# Tuning a nanobody against a Planococcus initiator Rep protein

The target is an initiator Rep protein WH1 domain-containing protein from Planococcus, possibly a single domain of it.

Target sequence: MGVFILEHQIINEGKYMMEIYQGNALTEMEKKIIFIVASLVNKTDQEDQTYELPIDELYRFLELEGLNSHLQFKEIIDELMSKVVEIPREDGGWLMTHWLASVKYIKDTEVIQFTFSSKLMPYFLQLKRYLFNCKS

Starting nanobody binder, numbered sequentially along the chain: QVQLQESGGGLVQAGGSLRLSCAASGRTSGILIMAWFRQTPGKEREFVAAINLLTSSPLYADSVKGRLTISRGNAKNTVSLQMNVLKPDDTAVYYCAAITLDNIGDYDYWGQGTQVTVSS

In silico complex, binder last:
């Protein structure tokens, strides 16, 4: 399997994930969460990489304020994590997954921790480039 | 409204260095991404680098990787672009731009630009 063949396959497959993101399967708030997570991803990340954000900063960006912020956030995450993403593959198979693998509140440090399947790394990098509008 | 102001442009010899700065003012609370673009006459604006203001995580165009470094500045809502080993091909007007949470994926705010000229 050559590098060029794998890169072309990833680019085509990433278009399906992009179409799901742009469509109406995700709510506006879910799109904001995925955008924030995608903006954290780097080419040099490890396979088991976690992504952390201070809860106060995350809620401010999501405009979640007031006494019900934690409940609202958990309800949004519950809905987002219930959504299946299917990526048809160029080889005739498919990948079925979710946008996020886990979301964890760490009380001692007041952070929210996100993970996603390492199989999604190339697609999240592609999404990041699209969302940053960085087509050179 | 968000206003973006670039500074630090100028004339430099090939192999030299410059540091560009961009400061955001106005209603800055919703800015998630600040970025640098550049444009030469007759060409479309070209993405250079961006930084996530929430995490300081950067993104670079392949053409500038390793020579240019984007970082948070000393002041709130300020970013810097450190430009090293400059080449004549880096000559361009450099623009600062921002993405807000209200319009994800689009740079709605742009500075007026700062000229960088690299002489041989």
């Amino acid at each position: 399997m050559g590098v060029f063949i794998l890169e072309h396959q990833i680019i085509n497959e990433g278009k399906y994930m992009m179409e799901i993101y742009q469509g109406n399967a995700l709510t506006e708030m879910e799109k904001k969460i995925i955008f924030i997570v995608a903006s954290l991803v780097n080419k040099t990340d490890q396979e088991d990489q976690t992504y952390e954000l201070p809860i106060d900063e995350l809620y401010r960006f999501l405009e979640l304020e007031g006494l019900n912020s934690h409940l609202q956030f958990k309800e949004i995450i519950d809905e987002l994590m219930s959504k299946v993403v299917e990526i048809p593959r160029e080889d005739g198979g498919w990948l079925m997954t979710h946008w996020l693998a886990s979301v964890k509140y760490i009380k001692d440090t007041e952070v929210i921790q996100f993970t996603f399947s390492s199989k999604l790394m190339p697609y999240f990098l592609q999404l990041k480039r699209y969302l940053f509008n960085c087509k050179s | 409204q968000v206003q973006l102001q670039e500074s630090g442009g100028g004339l430099v010899q090939a192999g030299g260095s410059l540091r560009l700065s961009c400061a955001a003012s106005g209603r800055t609370s919703g800015i998630l991404i600040m970025a640098w673009f550049r444009q030469t006459p007759g060409k479309e604006r070209e993405f250079v680098a961006a930084i996530n203001l929430l995490t300081s995580s950067p993104l670079y165009a392949d053409s500038v990787k390793g020579r240019l470094t984007i970082s948070r500045g000393n002041a709130k809502n300020t970013v810097s672009l450190q430009m090293n080993v400059l080449k004549p091909d880096d000559t361009a007007v450099y623009y600062c731009a921002a993405i807000t949470l209200d319009n994800i994926g689009d740079y709605d705010y742009w500075g007026q630009g700062t000229q960088v000229t690299v002489s041989s």

All structures and binding changes here are a computational model's predictions, not experimental observations.

## 1. S57E/I104P

Problem: Would the starting binder bind better or worse after S57E/I104P?

Solution: Better, the model predicts. In the binder's CDR2, position 57 trades a hydrogen bond to target N42 for a salt bridge with target K128. In CDR3, proline keeps isoleucine's contact with target F35 but leaves K32. The pose shifts, and binder R27 pairs with target E63. The new charge pairs or a stiffer loop could explain the gain. This variant becomes the running best.

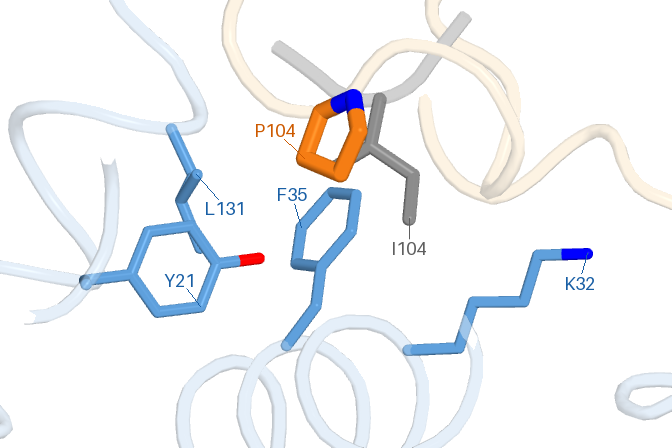
I104P beside target Y21, K32, F35 and L131, with the old side chain gray, the new one orange and the target's residues blue. Throughout, dashed lines are the polar contacts of just the one model drawn; some don't hold up in repeat predictions, and the text doesn't count them.

## 2. I31V/T55N/D108G

Problem: If the running best acquires I31V/T55N/D108G, which way would binding move?

Solution: Upward, by prediction. Binder T55 in CDR2 only grazes target S39 and L40, whereas asparagine settles against L40. Position 31 in CDR1 brushes target F61 before and after, and position 108 in CDR3 has no lasting contact. The closer fit at 55 may help, though it is not tested alone. All three mutations carry forward.

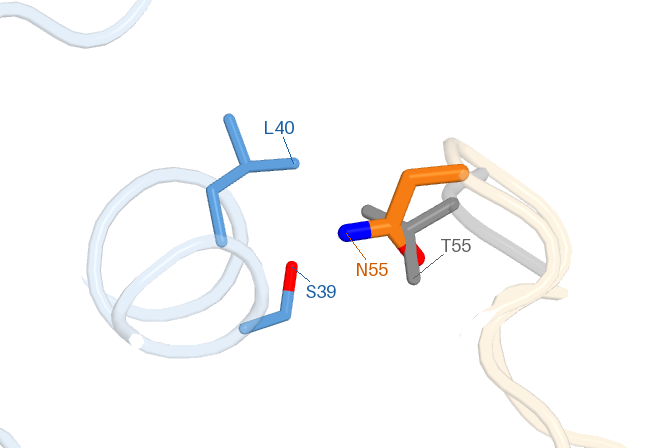
T55N beside target S39 and L40.

## 3. P58A/T100I/D102N

Problem: Does P58A/T100I/D102N compromise recognition of the target?

Solution: No, predicted recognition improves. Binder position 102 in CDR3 exchanges a salt bridge with target K32 for a hydrogen bond. A neutral amide may suit a spot that also lay near the target's acidic E63 in the starting design. Neither A58 nor I100 holds a contact, while binder L32 and I33 move from target F35 to L131. All three mutations are kept.

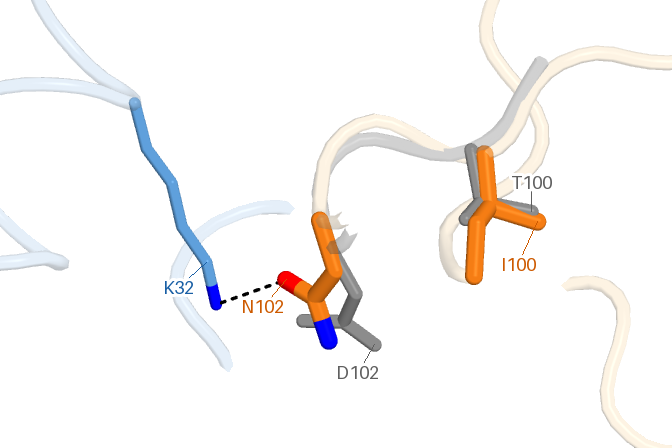
D102N and T100I, shown with target K32.

## 4. L101M/N102A/P104L

Problem: Judge the L101M/N102A/P104L variant: does binding drop?

Solution: Yes, predicted binding drops sharply. In CDR3, methionine keeps leucine's contacts with target K32, I36 and F61, but alanine cannot hydrogen-bond to K32. L104 touches target K32 and F35 instead of F35 and Y130. The lost bond and proline's lost rigidity are both plausible causes. The running best stands.

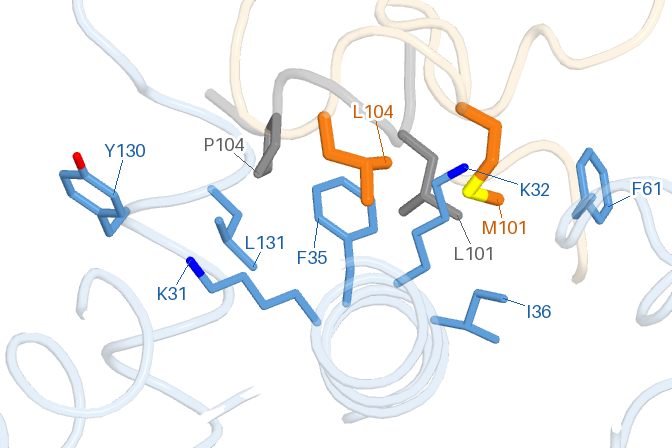
L101M and P104L among target K32, F35, I36, F61 and Y130.

## 5. S29M/L54V/L101W

Problem: Would the binder bind better or worse after S29M/L54V/L101W?

Solution: Much worse, apparently: the model cannot place it reliably. In the running best, binder S29 bonds to target R60 through its backbone, and L54 and L101 both lean on target F61. Valine may fall short and tryptophan may crowd the site, but no trustworthy contacts confirm this. The variant is dropped.

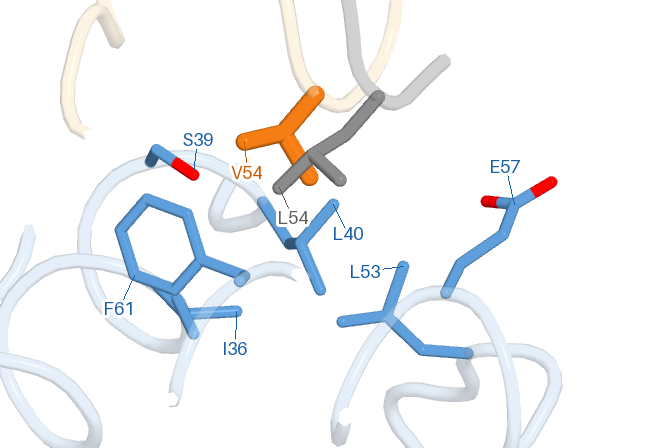
L54V near target L40, L53, E57 and F61.

## 6. E57K/G105D

Problem: Suppose the running best acquires E57K/G105D: where would binding go?

Solution: Steeply downward in the prediction, with no dependable docking. Lysine at binder position 57 would face target K128 with a like charge, replacing a salt bridge. Binder G105 uses its backbone to hydrogen-bond with target L131 and N133, a close approach that a side chain may obstruct. Neither mutation is kept.

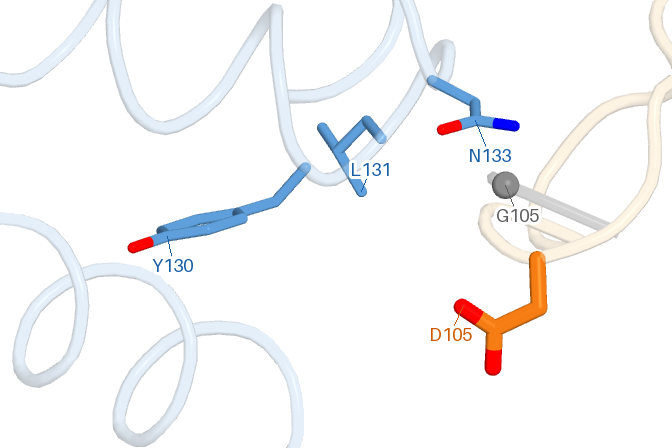
G105D beside target Y130, L131 and N133.

## 7. L32Y/L59A/I99V

Problem: Does L32Y/L59A/I99V compromise recognition?

Solution: Yes, predicted recognition suffers badly. Binder Y32 keeps leucine's contact with target L131 but loses F61. A59 moves from target C134 to F132, and V99 meets C134 instead of skimming L131 and F132. Binder N52 also loses its hydrogen bond to target S39. Resizing these side chains seems to disturb the hydrophobic fit, and the running best remains.

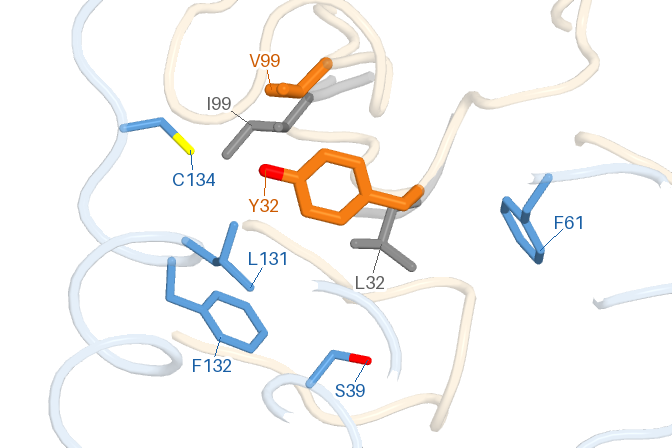
L32Y and I99V among target F61, L131, F132 and C134.

## 8. G30S/S56G/I100S

Problem: Judge the G30S/S56G/I100S variant: does binding drop?

Solution: No, predicted binding climbs. Binder G30 in CDR1 only brushes target F61, but serine hydrogen-bonds to the F61 backbone and to E63. Neighboring S29 also bonds to target E63, although P104 slips off target Y130. Positions 56 and 100 stay out of steady contact, so the polar network is the likeliest, though unproven, explanation. This is the new running best.

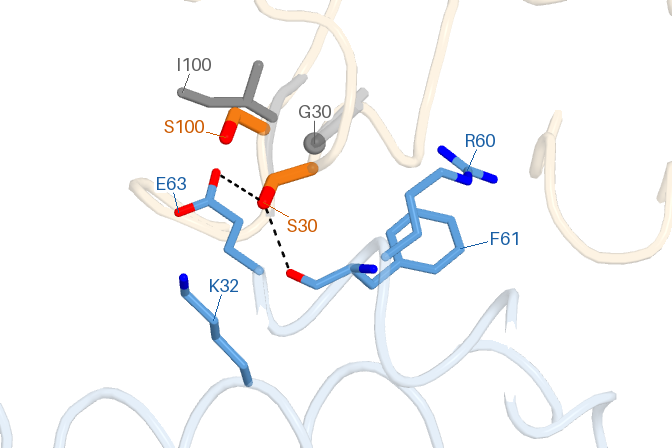
G30S and I100S, shown with target K32, R60, F61 and E63.

## 9. L101D/N102H

Problem: Would the binder bind better or worse after L101D/N102H?

Solution: Far worse, according to the model. Binder D101 forms a salt bridge with target K32 but gives up leucine's contacts with I36 and F61. H102 bonds to target E28 instead of K32, and binder S30 loses its hydrogen bonds. A charge pair seems poor compensation for hydrophobic packing here. The variant is set aside.

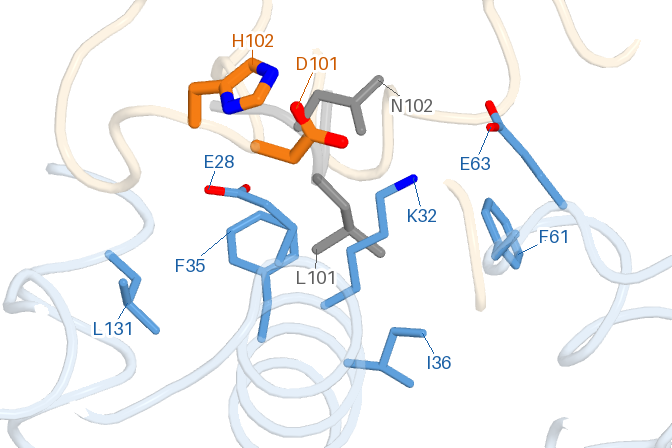
L101D and N102H among target E28, K32, I36 and F61.

## 10. L32F/P104I

Problem: If the running best acquires L32F/P104I, which way would binding move?

Solution: Far downward, the model suggests. Binder F32 spreads across target F35, I36, S39 and F61 but leaves L131. I104 reaches target Y21, K31 and K32 as well as F35, yet loses proline's backbone bond to Y130. CDR1 bonds also break, so the added bulk may displace the binder. The running best is unchanged.

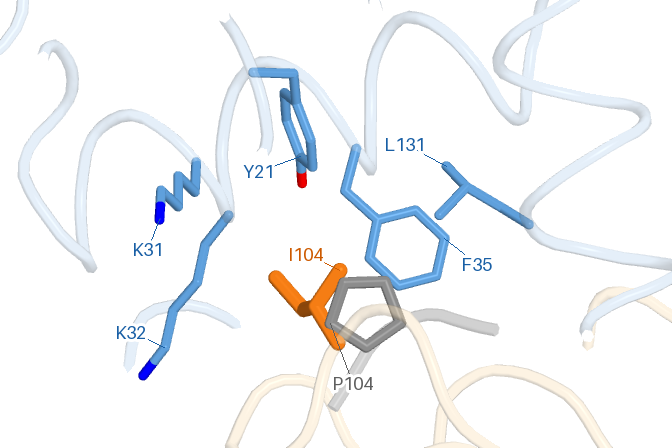
P104I beside target Y21, K31, K32 and F35.

## 11. I99L/L101Y/G105K

Problem: Does I99L/L101Y/G105K compromise recognition?

Solution: Yes, severely in the prediction. In CDR3, L99 trades target F132 for F35, and Y101 turns from target I36 and F61 toward Y21, E28 and F35. K105 rests against target Y130 without glycine's backbone bonds to L131 and N133. The loop seems to lose its anchors, and nothing carries forward.

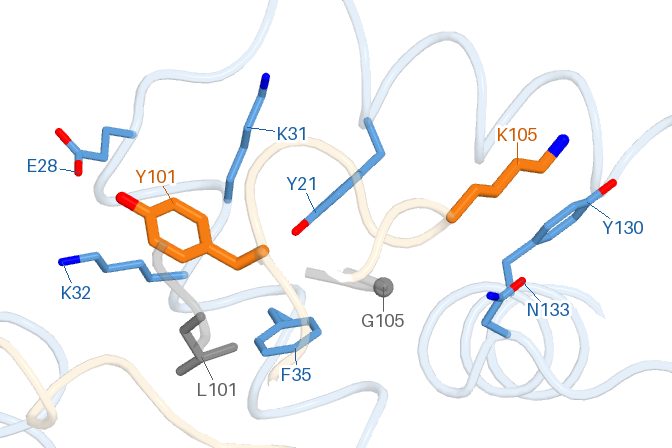
L101Y and G105K among target Y21, E28, F35, Y130 and N133.

## 12. L101W/Y107K

Problem: Judge the L101W/Y107K variant: does binding drop?

Solution: Yes, the computed drop is large. Binder W101 leaves target I36 and F61 for E28, K31 and F35, perhaps because it is too big for leucine's place. K107 loses tyrosine's bond to the target F132 backbone and its contact with N133. The pose shifts and CDR1 bonds break. The running best holds.

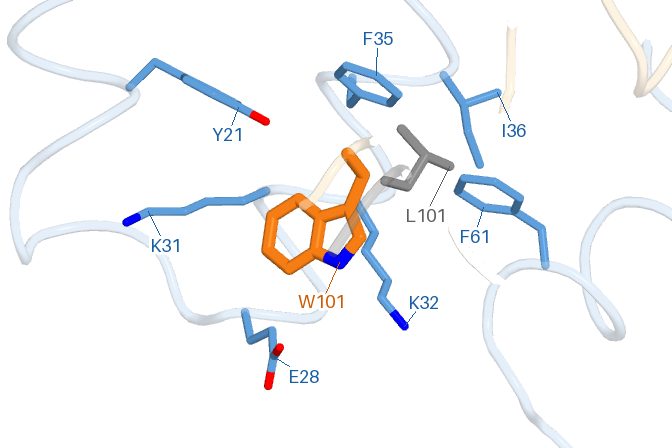
L101W among target E28, K31, K32, F35, I36 and F61.

## 13. N52D/N102E/G105Q

Problem: Would the binder bind better or worse after N52D/N102E/G105Q?

Solution: Much worse by prediction, with no credible placement. Binder N52 in CDR2 bonds to target S39 and its backbone while touching F132, and aspartate lacks the amide's hydrogen-bond donor. E102 lengthens and charges the partner of target K32, and Q105 adds bulk at a close backbone contact. Any could contribute, and none is kept.

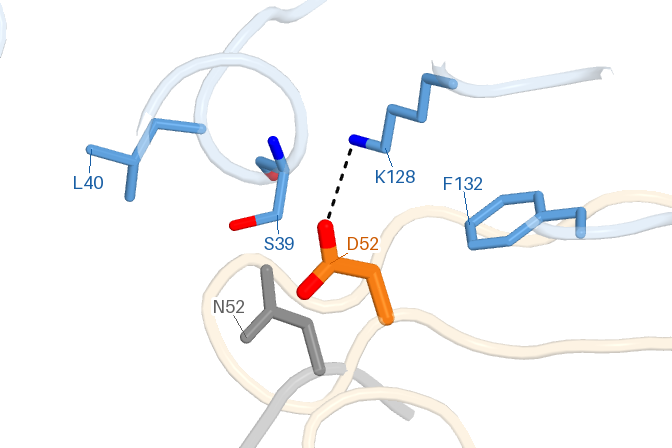
N52D near target S39, L40, K128 and F132.

## 14. V31A/L59P/Y107F

Problem: Suppose the running best acquires V31A/L59P/Y107F: where would binding go?

Solution: Sharply downward, the model indicates, and the docking becomes uncertain. Phenylalanine lacks the hydroxyl with which binder Y107 probably bonds to the target F132 backbone. Proline may distort the binder where L59 meets that same F132, while V31 only grazes target F61. The variant is discarded.

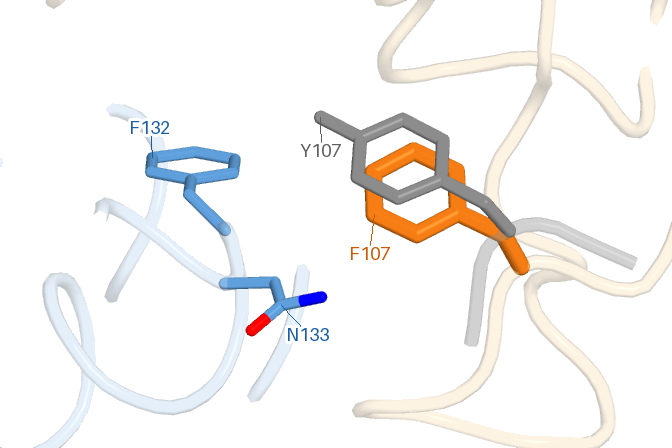
Y107F beside target F132 and N133.

## 15. T28Y/N102W/P104Y

Problem: Does T28Y/N102W/P104Y compromise recognition?

Solution: Yes, a large loss is predicted. Binder position 28 skims target R60 either way. W102 lies against target K32 and bonds to E63, while binder S30 loses its bonds to E63 and F61. Y104 touches target K31 and F35 without the backbone bond to Y130. The large rings may displace better contacts, and the running best stays.

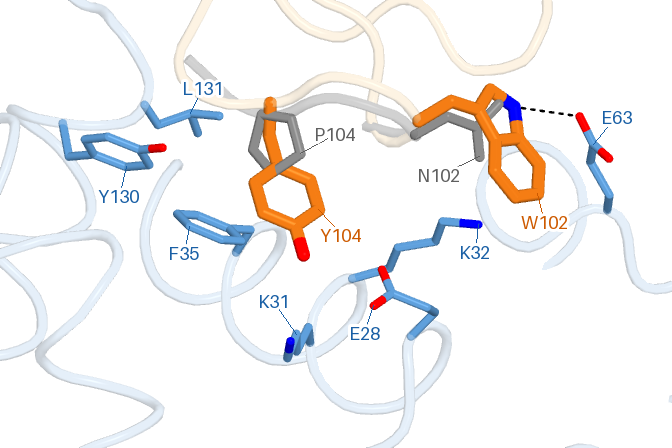
P104Y and N102W among target K31, K32, F35, E63 and Y130.

## 16. S30F/L32Q/N55D

Problem: Judge the S30F/L32Q/N55D variant: does binding drop?

Solution: Yes, predicted binding plunges, and no reliable complex emerges. Binder F30 lacks serine's hydroxyl for bonding to target E63 and the F61 backbone. Q32 puts a polar group where leucine meets target F61 and L131, and D55 brings a charge beside target L40. Each is a plausible mismatch, and all are dropped.

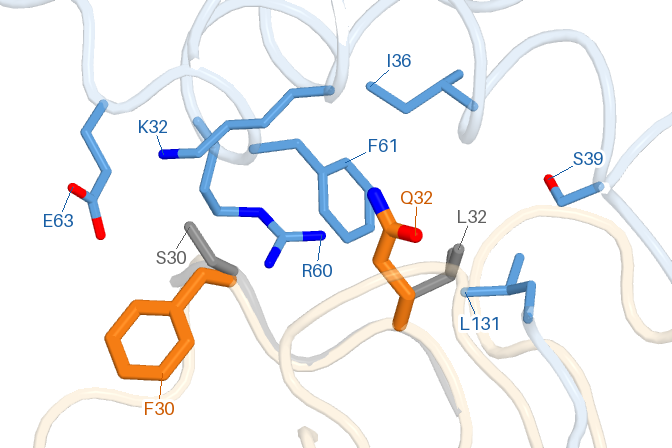
S30F and L32Q near target F61, E63 and L131, with the variant laid onto the earlier design's pose.

## 17. N55P/E57S/I99R

Problem: Would the binder bind better or worse after N55P/E57S/I99R?

Solution: Far worse, it appears, as the model finds no convincing fit. Binder S57 cannot form the salt bridge with target K128, and proline may bend CDR2 where N55 meets target L40. R99 would push a long, charged side chain toward the target's hydrophobic L131 and F132. The running best is retained.

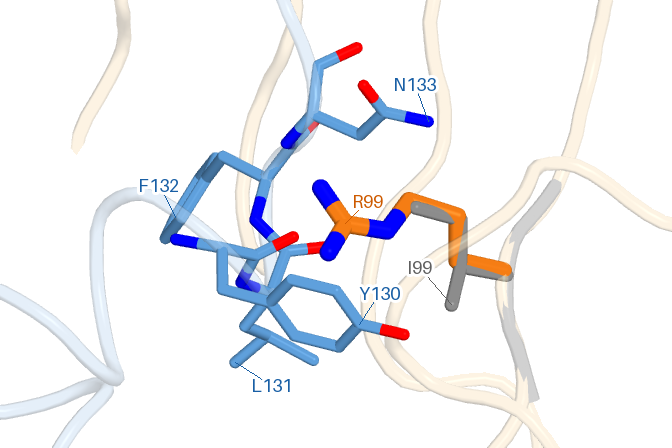
I99R near target Y130, L131, F132 and N133, with the variant laid onto the earlier design's pose.

## 18. E57D/I99E/N103G

Problem: If the running best acquires E57D/I99E/N103G, which way would binding move?

Solution: Well downward, by prediction. Binder D57 keeps the charge but loses target K128, perhaps for lack of reach. E99 leaves target L131 and F132 for F35, and position 103, previously out of contact, grazes target M18, Y21 and F35. The pose shifts and CDR1 bonds are lost. These mutations are not kept.

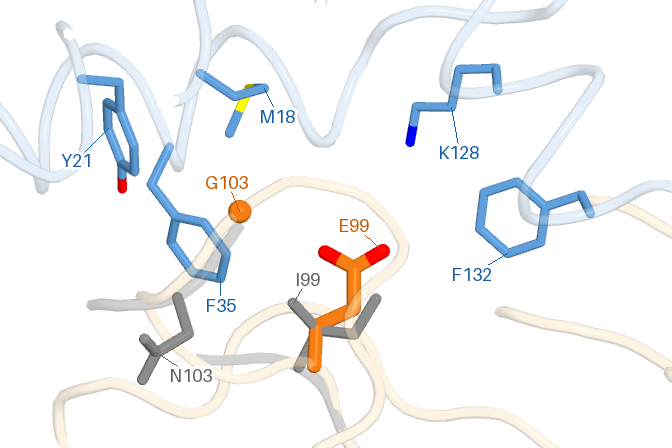
I99E and N103G near target M18, Y21, F35 and F132, with the old binder laid onto the new pose.

## What this target wants

The best design is variant 8, which carries G30S/I31V/T55N/S56G/S57E/P58A/T100S/D102N/I104P/D108G. It is predicted to bind far better than the start, with a confidently modelled interface.

Final sequence: QVQLQESGGGLVQAGGSLRLSCAASGRTSSVLIMAWFRQTPGKEREFVAAINLLNGEALYADSVKGRLTISRGNAKNTVSLQMNVLKPDDTAVYYCAAISLNNPGDYGYWGQGTQVTVSS

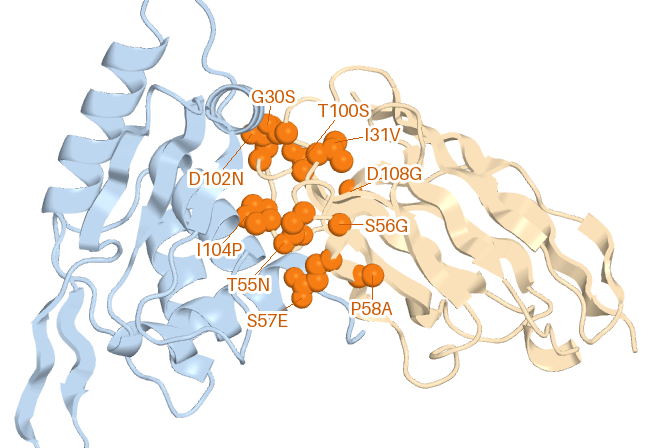
The whole final complex, with the target pale blue, the binder pale orange and the side chains that differ from the start as orange spheres.

Because mutations always came in groups, each single preference is an inference. The predictions favor medium aliphatic side chains on the binder: L32, L54 and L101 around target F61, and I33, L59 and I99 around target F132. Binder framework residue F47 adds a contact with target C134.

They also favor well-placed polar partners: binder S29 and S30 for target R60, F61 and E63, N52 for target S39, and N102 for target K32. Binder N55 rests on target L40, and a full-length glutamate at binder position 57 reaches target K128. In CDR3, P104, G105 and Y107 hydrogen-bond along the target's stretch from Y130 to N133.

The predictions disfavor aromatic bulk at binder positions 32, 101 and 104, charges at 99 and 101, any of the side chains tried at 105, and loss of the hydroxyl at 30 or 107. New contacts seem to be a poor trade when they cost the CDR1 hydrogen bonds or the CDR3 backbone pairing.